Swapping residues in a nanobody against an MmcQ/YjbR family protein

Our target is an MmcQ/YjbR family DNA-binding protein from the Rhizobium/Agrobacterium group: MRTEDLEKWAMSLPGAVESAHFGKRDFRVGKRIFMSLPEAGRAVVKFTPDQQKLFLETEPGVCAAVPGGWGAKGWTSVYFADAEEDIIGHVMETAWRNVAPKGLLKPAHQAE

Our starting binder is a nanobody: EVQLVESGGGLVQAGGSLRLSCVASGITIDGNFMAWYRQPPGNERDWVATIGEVLILYADSVKGRFTVSRDNAKNTLYLQMNSLEPEDTATYYCWDRNRRIWGQGTLVTVSS

Here is the predicted structure of the unmutated complex.
């Protein structure tokens, strides 16, 4: 998956805007970061610990915990270059949903 | 018991259209990451399209020709396939990423 495709997908999420801090690109909704791009081929998202556990178990070649205490809090590296696109879509929407304002969240997502 | 059942496959001439359905039972698909995959004869399964809560994503080979959608009231995922080409010949599978379940598949054959 190319970086340009990842950018298009991120920008297709409701309320998404691209920004940057200190030369580091990021994508935000409601002023909160849902994904950052610290380097080529690697994105970083914050999952809940349960979400991180699920993705590490099901997608170990794509997702990895950030080293140290940050990883223990749910910060997760996503290696998207050789990843199946379906996986990246799921990762990205999960991260977006964690920080999106309630007004953008679908009420029909109540089956949980 | 959770089950995905595809239908709507068949034989069609190049340039034609088909609509595939995937009916879920035992779970609701509302809010799940659902995908279509296809397996051409003698080849690996390829990703076709993904629909999440807010993201809708397509493989480059099908963009502009295929449309994924869902009807939550009917608990059904759809794939509308237009401008079909012989290279679209494959068994098409429904995939629920949250539950990690495949359907049985429906065969699409596109004749020249």
């Amino acid at each position: 998956m190319r970086t340009e495709d990842l950018e298009k997908w991120a920008m297709s999420l409701p309320g998404a805007v691209e920004s940057a801090h200190f030369g580091k690109r990021d994508f935000r909704v409601g002023k909160r970061i849902f994904m950052s791009l610290p380097e080529a081929g690697r994105a970083v998202v914050k999952f809940t610990p349960d979400q991180q556990k699920l993705f590490l178990e099901t997608e170990p070649g794509v997702c990895a915990a950030v080293p140290g205490g940050w990883g223990a809090k749910g910060w997760t590296s996503v290696y998207f270059a050789d990843a199946e696109e379906d996986i990246i879509g799921h990762v990205m929407e999960t991260a977006w949903r964690n920080v999106a304002p309630k007004g953008l969240l679908k009420p029909a997502h109540q089956a949980e | 018991e959770v089950q995905l059942v595809e239908s709507g496959g068949g034989l069609v001439q190049a340039g034609g259209s088909l609509r595939l359905s995937c009916v879920a039972s035992g779970i609701t698909i509302d809010g799940n990451f659902m995908a279509w995959y296809r397996q051409p004869p003698g080849n690996e399964r390829d990703w076709v399209a993904t629909i999440g809560e807010v993201l809708i994503l397509y493989a480059d080979s099908v963009k502009g020709r295929f449309t994924v959608s869902r009807d939550n009231a009917k608990n059904t995922l759809y794939l509308q396939m237009n401008s079909l080409e012989p290279e679209d010949t494959a068994t098409y599978y429904c995939w629920d990423r949250n539950r990690r379940i495949w359907g049985q598949g429906t065969l699409v054959t596109v004749s020249s």

The site is a largely helical surface. The target's acidic D86 and E93 lie along one helix with G89 and H90, flanked by the greasier W9, L13 and W96, by T58 and E59, and by a loop near the C terminus. Every structure and binding verdict here is computed, and none is measured.

Residues are numbered sequentially along each chain, with no antibody scheme. Each design is compared with the parent sequence, meaning the best so far, and its swaps carry forward only if it does better.

1. Should we prioritize F33→Q when choosing which binders to make? Prediction: no, binding falls sharply. In the parent sequence, this CDR1 ring lies against the target's G89, H90 and E93. Glycine leaves an open patch on a helix, which a flat ring can cover. With glutamine, no reliable complex emerges, so losing that cover is only a plausible explanation.

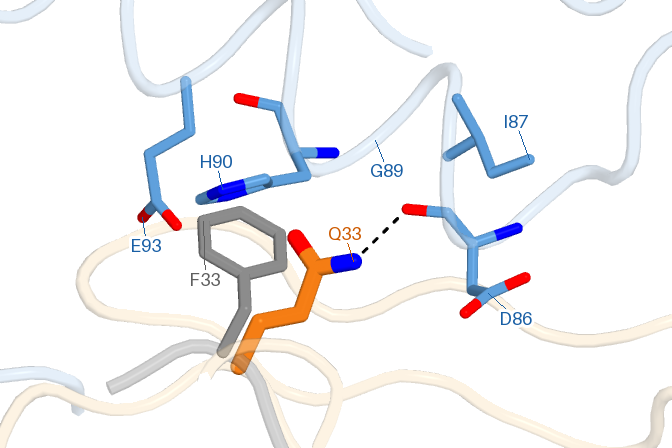
F33→Q near target G89, H90 and E93, with the old side chain gray, the new one orange and target residues blue, as in all the close-ups. Each close-up shows one of several predicted models, with close polar atoms joined by dashes; some don't hold up in repeat predictions, and the text doesn't count them.

2. Does F33→Y help, hurt or make no difference? Prediction: it hurts. Tyrosine keeps the ring's contacts with target G89, H90 and E93 and adds a hydrogen bond to E93. The contacts alone do not explain the loss, though confining a hydroxyl here may cost more than the bond repays.

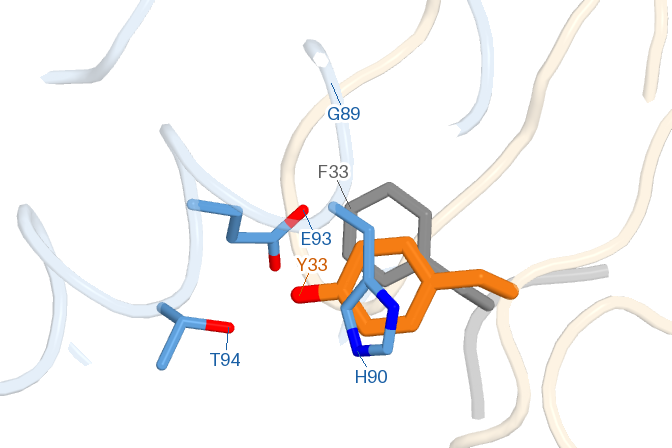
F33→Y beside target G89, H90, E93 and T94.

3. Do R97→L and R100→K, both in CDR3, leave binding better or worse? Prediction: worse. Leucine still touches target D86, I87 and H90, but cannot make the arginine's salt bridges to E59 and D86. K100 trades contact with target T58 for a bridge to E59, and the binder's T50 loses its hydrogen bond to D86. Removing positive charge beside these acids is a likely cost, but the swaps cannot be judged separately.

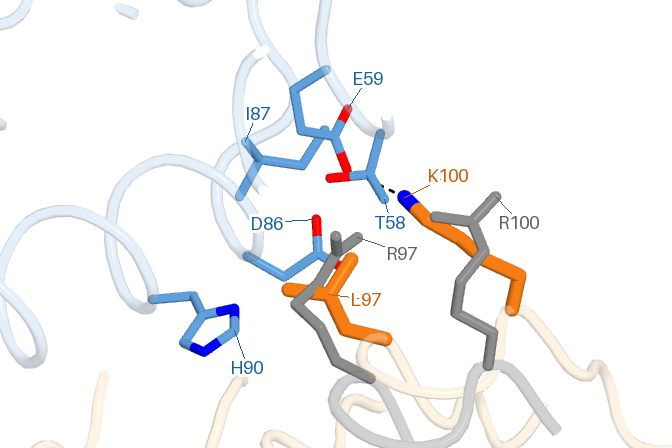
R97→L and R100→K among target T58, E59, D86, I87 and H90.

4. If we make A35→V in CDR1, does binding suffer? Prediction: yes, severely. Alanine only grazes target D86, whereas valine presses against it. The binder's Y37 also reaches D86 and its R97 bonds to target H90, but the hydrogen bond from binder T50 to D86 disappears. Greasy bulk probably crowds a carboxylate that needs polar partners.

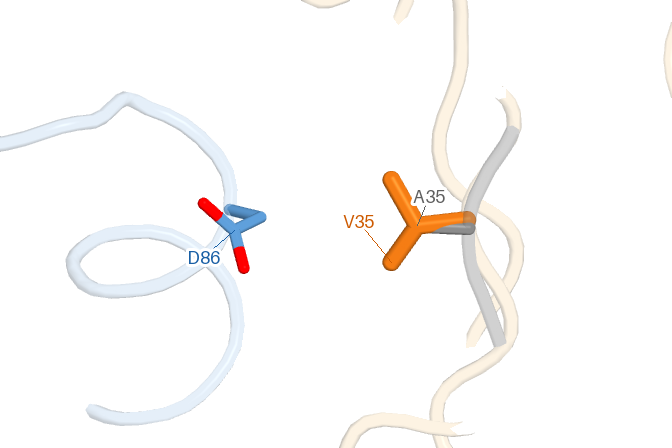
A35→V next to target D86.

5. Is L55→Y worth prioritizing? Prediction: no, binding drops steeply. This CDR2 leucine nestles against target L13 and G89 while its backbone hydrogen-bonds to E93. The tyrosine design has no dependable placement on the target. Perhaps the longer, rigid ring cannot fit where leucine does.

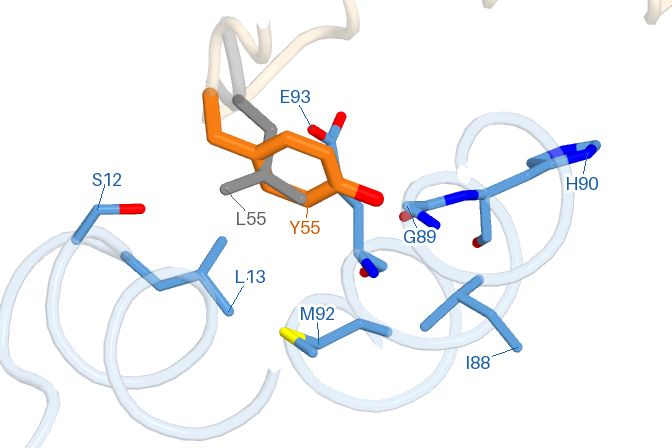
L55→Y laid onto the parent's pose, near target L13, G89 and E93.

6. How would you rate R100→S: helpful, harmful or neutral? Prediction: very harmful. The arginine rests against target T58, and with serine the complex cannot be modelled with confidence. A short, polar side chain may offer T58 too little nonpolar surface, but there are no new contacts to check that against.

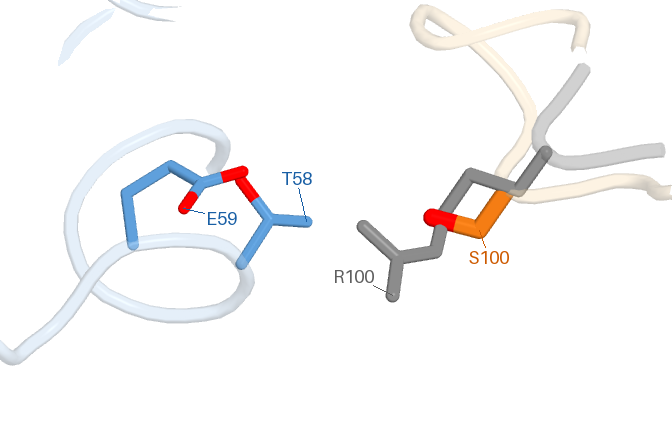
R100→S near target T58 and E59.

7. With E53→L and R100→V together, is binding better or worse? Prediction: better. In CDR2, the glutamate forms a salt bridge with target R97 but sits near the like charge of target E93. Leucine keeps the backbone bond to E93 and settles against target R97, L105, K106 and P107, while V100 preserves the T58 contact. New hydrogen bonds join the binder's G31 backbone to target R97, and binder R97 and N98 to target H90, although T50's bond to D86 goes. Less repulsion and better nonpolar packing may explain the gain, but neither swap earns sole credit. Both enter the parent sequence.

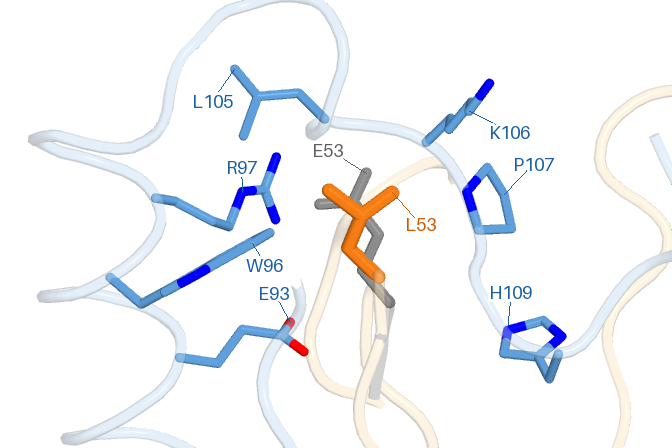
E53→L among target E93, R97, L105, K106 and P107.

8. Would binding suffer from I51→T with G52→R? Prediction: yes, badly. In the parent sequence, these CDR2 residues merely brush the target, I51 at H109 and G52 at E93. Arginine might seem a natural partner for E93, yet no trustworthy complex results. There may be no room for it, or the threonine may unsettle the loop.

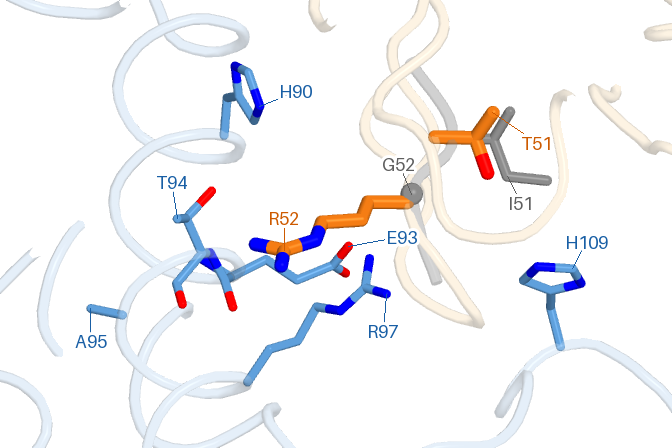
I51→T and G52→R laid onto the parent's pose, near target H90, E93 and H109.

9. Does F33→Q deserve priority in the current parent sequence? Prediction: no, binding again falls sharply. This time we can inspect a complex. Glutamine touches target H90 and hydrogen-bonds to its side chain and backbone, but gives up the ring's contacts with G89 and E93. The binder's N98 also loses its bond to H90. Polar bonds seem a poor substitute for broad coverage of the helix.

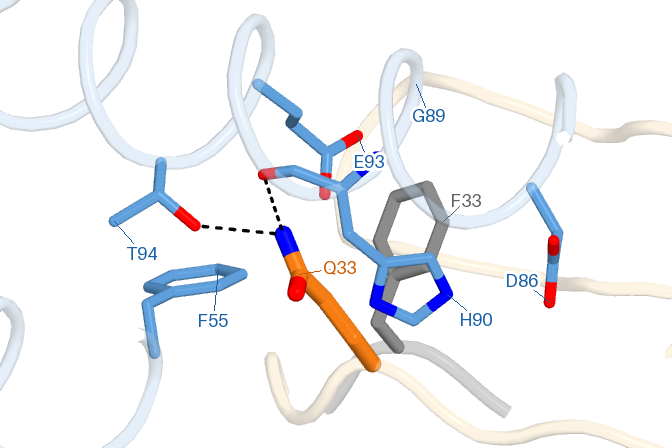
F33→Q beside target G89, H90 and E93.

10. Do G52→F and L53→E together help, hurt or change nothing? Prediction: they hurt greatly. Phenylalanine adds bulk where glycine just reaches target E93, and glutamate returns a negative charge to that neighborhood in place of the leucine lying against target L105 and P107. No convincing complex is found. Both designs that enlarge G52 fare badly, which suggests tight space, though each carries a second swap.

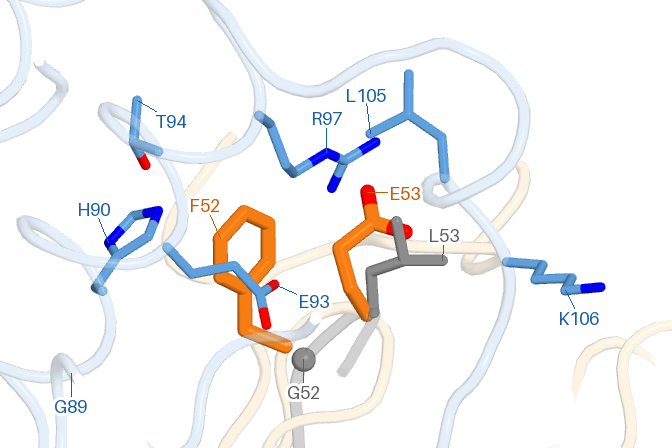
G52→F and L53→E laid onto the parent's pose, near target E93, R97, L105 and K106.

11. Does L53→V leave binding better or worse? Prediction: much worse. Valine keeps the backbone bond to target E93 and the contact with target R97, and gains a backbone bond to A108. However, it loses target L105, K106 and P107, and the binder's L55 no longer bonds to E93. Being hydrophobic is apparently not enough, and leucine's reach seems to matter.

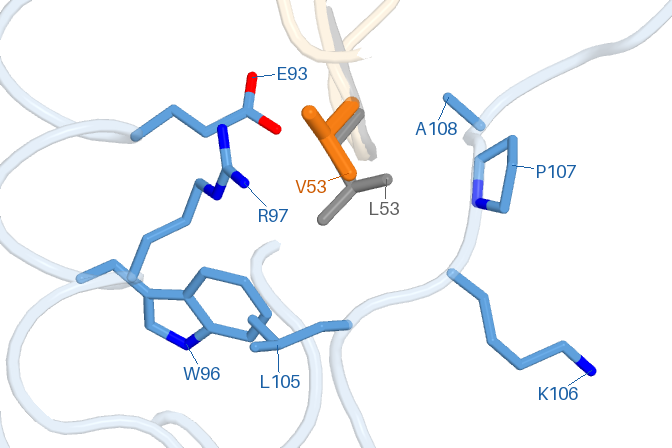
L53→V near target E93, R97, L105, P107 and A108.

12. If we introduce W95→R in CDR3, does binding suffer? Prediction: no, it improves. The tryptophan has no consistent contact with the target, whereas arginine forms a salt bridge with D86. The binder's T50 shifts from simply touching D86 to hydrogen-bonding with it, and its Y37 meets target E84. Giving this acid a charged partner is the likely benefit. R95 joins the parent sequence.

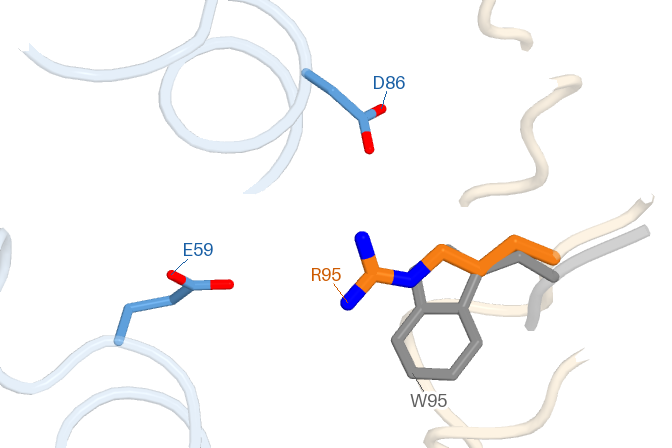
W95→R near target E59 and D86.

13. Should T50→S in CDR2 be a priority? Prediction: yes, binding rises. Both residues hydrogen-bond to target D86, so the contacts do not account for the gain. Dropping threonine's methyl group may leave more room around the carboxylate while keeping the useful hydroxyl. S50 is carried forward.

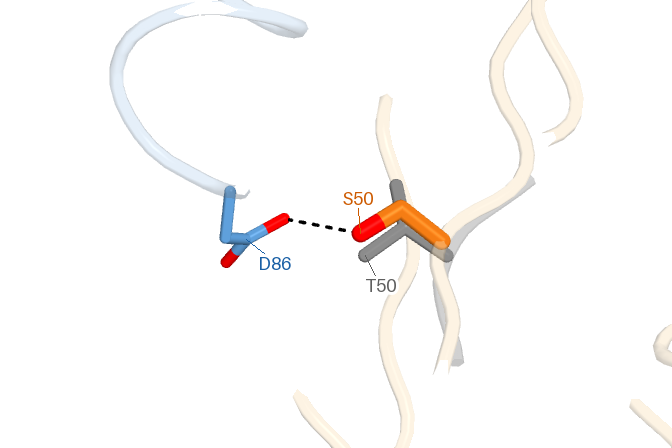
T50→S beside target D86.

14. What is your verdict on S50→T with V100→R: helpful, harmful or neutral? Prediction: very harmful. Threonine keeps the hydrogen bond to target D86 but presses on that residue. R100 touches target L54 and T58 and forms a salt bridge with E57, while the binder's R95 loses its bridge to D86. The drop exceeds the gain in design 13, so the arginine may share the blame.

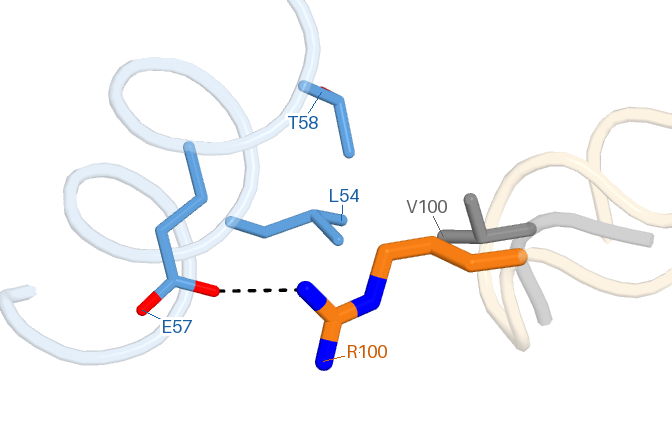
V100→R near target L54, E57 and T58.

15. Is binding better or worse with A35→Y? Prediction: far worse. Where alanine scarcely reaches target D86, tyrosine leans on it and hydrogen-bonds to H90. Meanwhile the framework residues Y37 and W47 both lose contact with target E84. As with valine, extra bulk here seems to disturb the neighbors' fit.

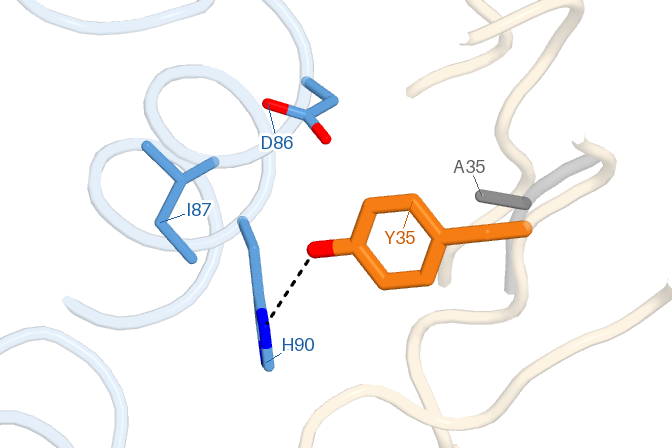
A35→Y among target D86, I87 and H90.

16. Would L57→E in CDR2 cost us binding? Prediction: no, it holds roughly steady. Glutamate touches target W9, as leucine does, and adds a hydrogen bond to it. The new bond may offset the loss of nonpolar surface. With no clear gain, the parent sequence keeps L57.

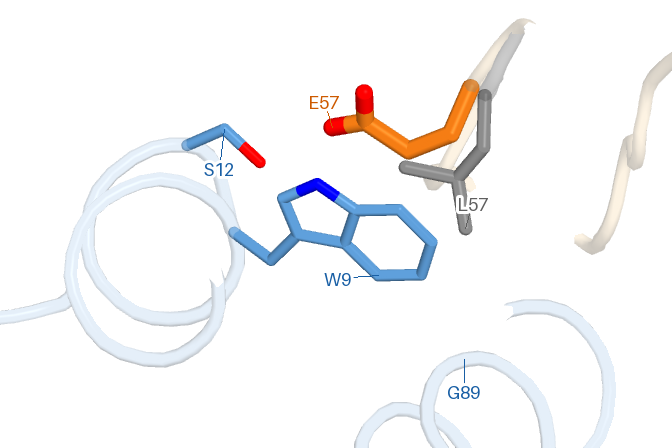
L57→E near target W9 and S12.

17. Should we put F33→D forward for making? Prediction: no, binding falls a long way. Aspartate touches and hydrogen-bonds to target H90, but leaves G89 uncovered and brings negative charge close to E93. The binder's Y37 also loses target E84 and D86, despite small gains at binder R97 and V100. Repulsion probably compounds the loss of the ring.

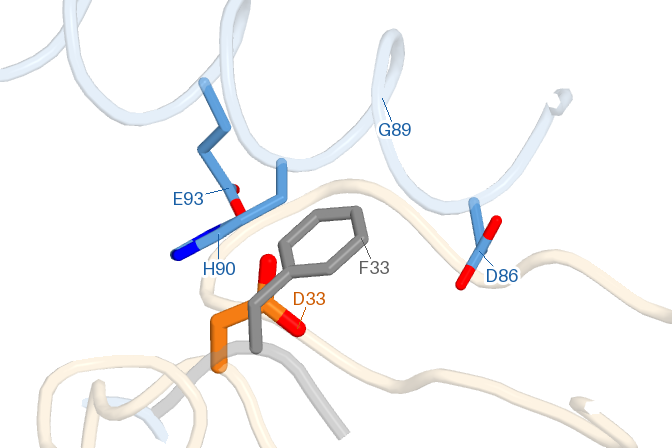
F33→D near target D86, G89, H90 and E93.

The best design carries T50→S, E53→L, W95→R and R100→V. It is predicted to bind far better than the starting nanobody, with a confidently modelled interface.

Its sequence is: EVQLVESGGGLVQAGGSLRLSCVASGITIDGNFMAWYRQPPGNERDWVASIGLVLILYADSVKGRFTVSRDNAKNTLYLQMNSLEPEDTATYYCRDRNRVIWGQGTLVTVSS

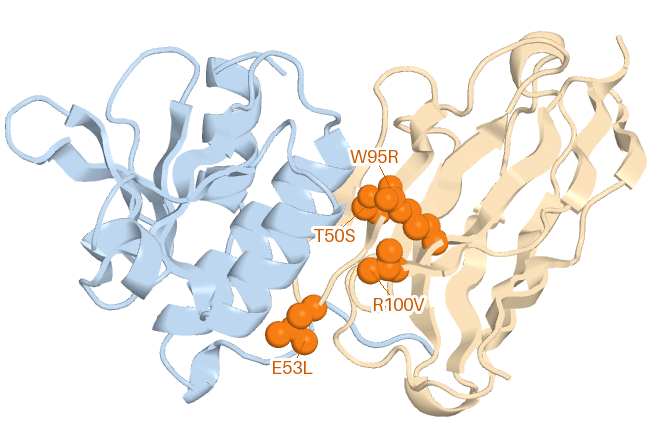
The whole final complex, with the target pale blue, the binder pale orange and side chains that differ from the start as orange spheres.

What does this target want from a binder? Around its acidic D86 and E59, the predictions favor positive charge and uncrowded polar partners. In the final model, binder R95 and R97 form salt bridges with both acids, while S50 and Y37 hydrogen-bond to D86. Nearby, position 35 does best as a small alanine.

Over the target's G89, H90 and E93, they favor phenylalanine at binder position 33 above every more polar replacement tried. The backbone of binder L53, V54 and L55 holds E93, with leucine preferred at 53 to reach the target's C-terminal loop and at 55 to fit against L13. Valine at 100 serves against target T58, although it is never tested alone, and position 57 accepts leucine or glutamate beside target W9.

The predictions argue against bulk at binder position 35 and probably 52, tyrosine at 55, serine at 100, and acidic side chains near target E93. They also warn against judging a swap by its new hydrogen bond or salt bridge alone, since several designs gain one and are still expected to bind worse.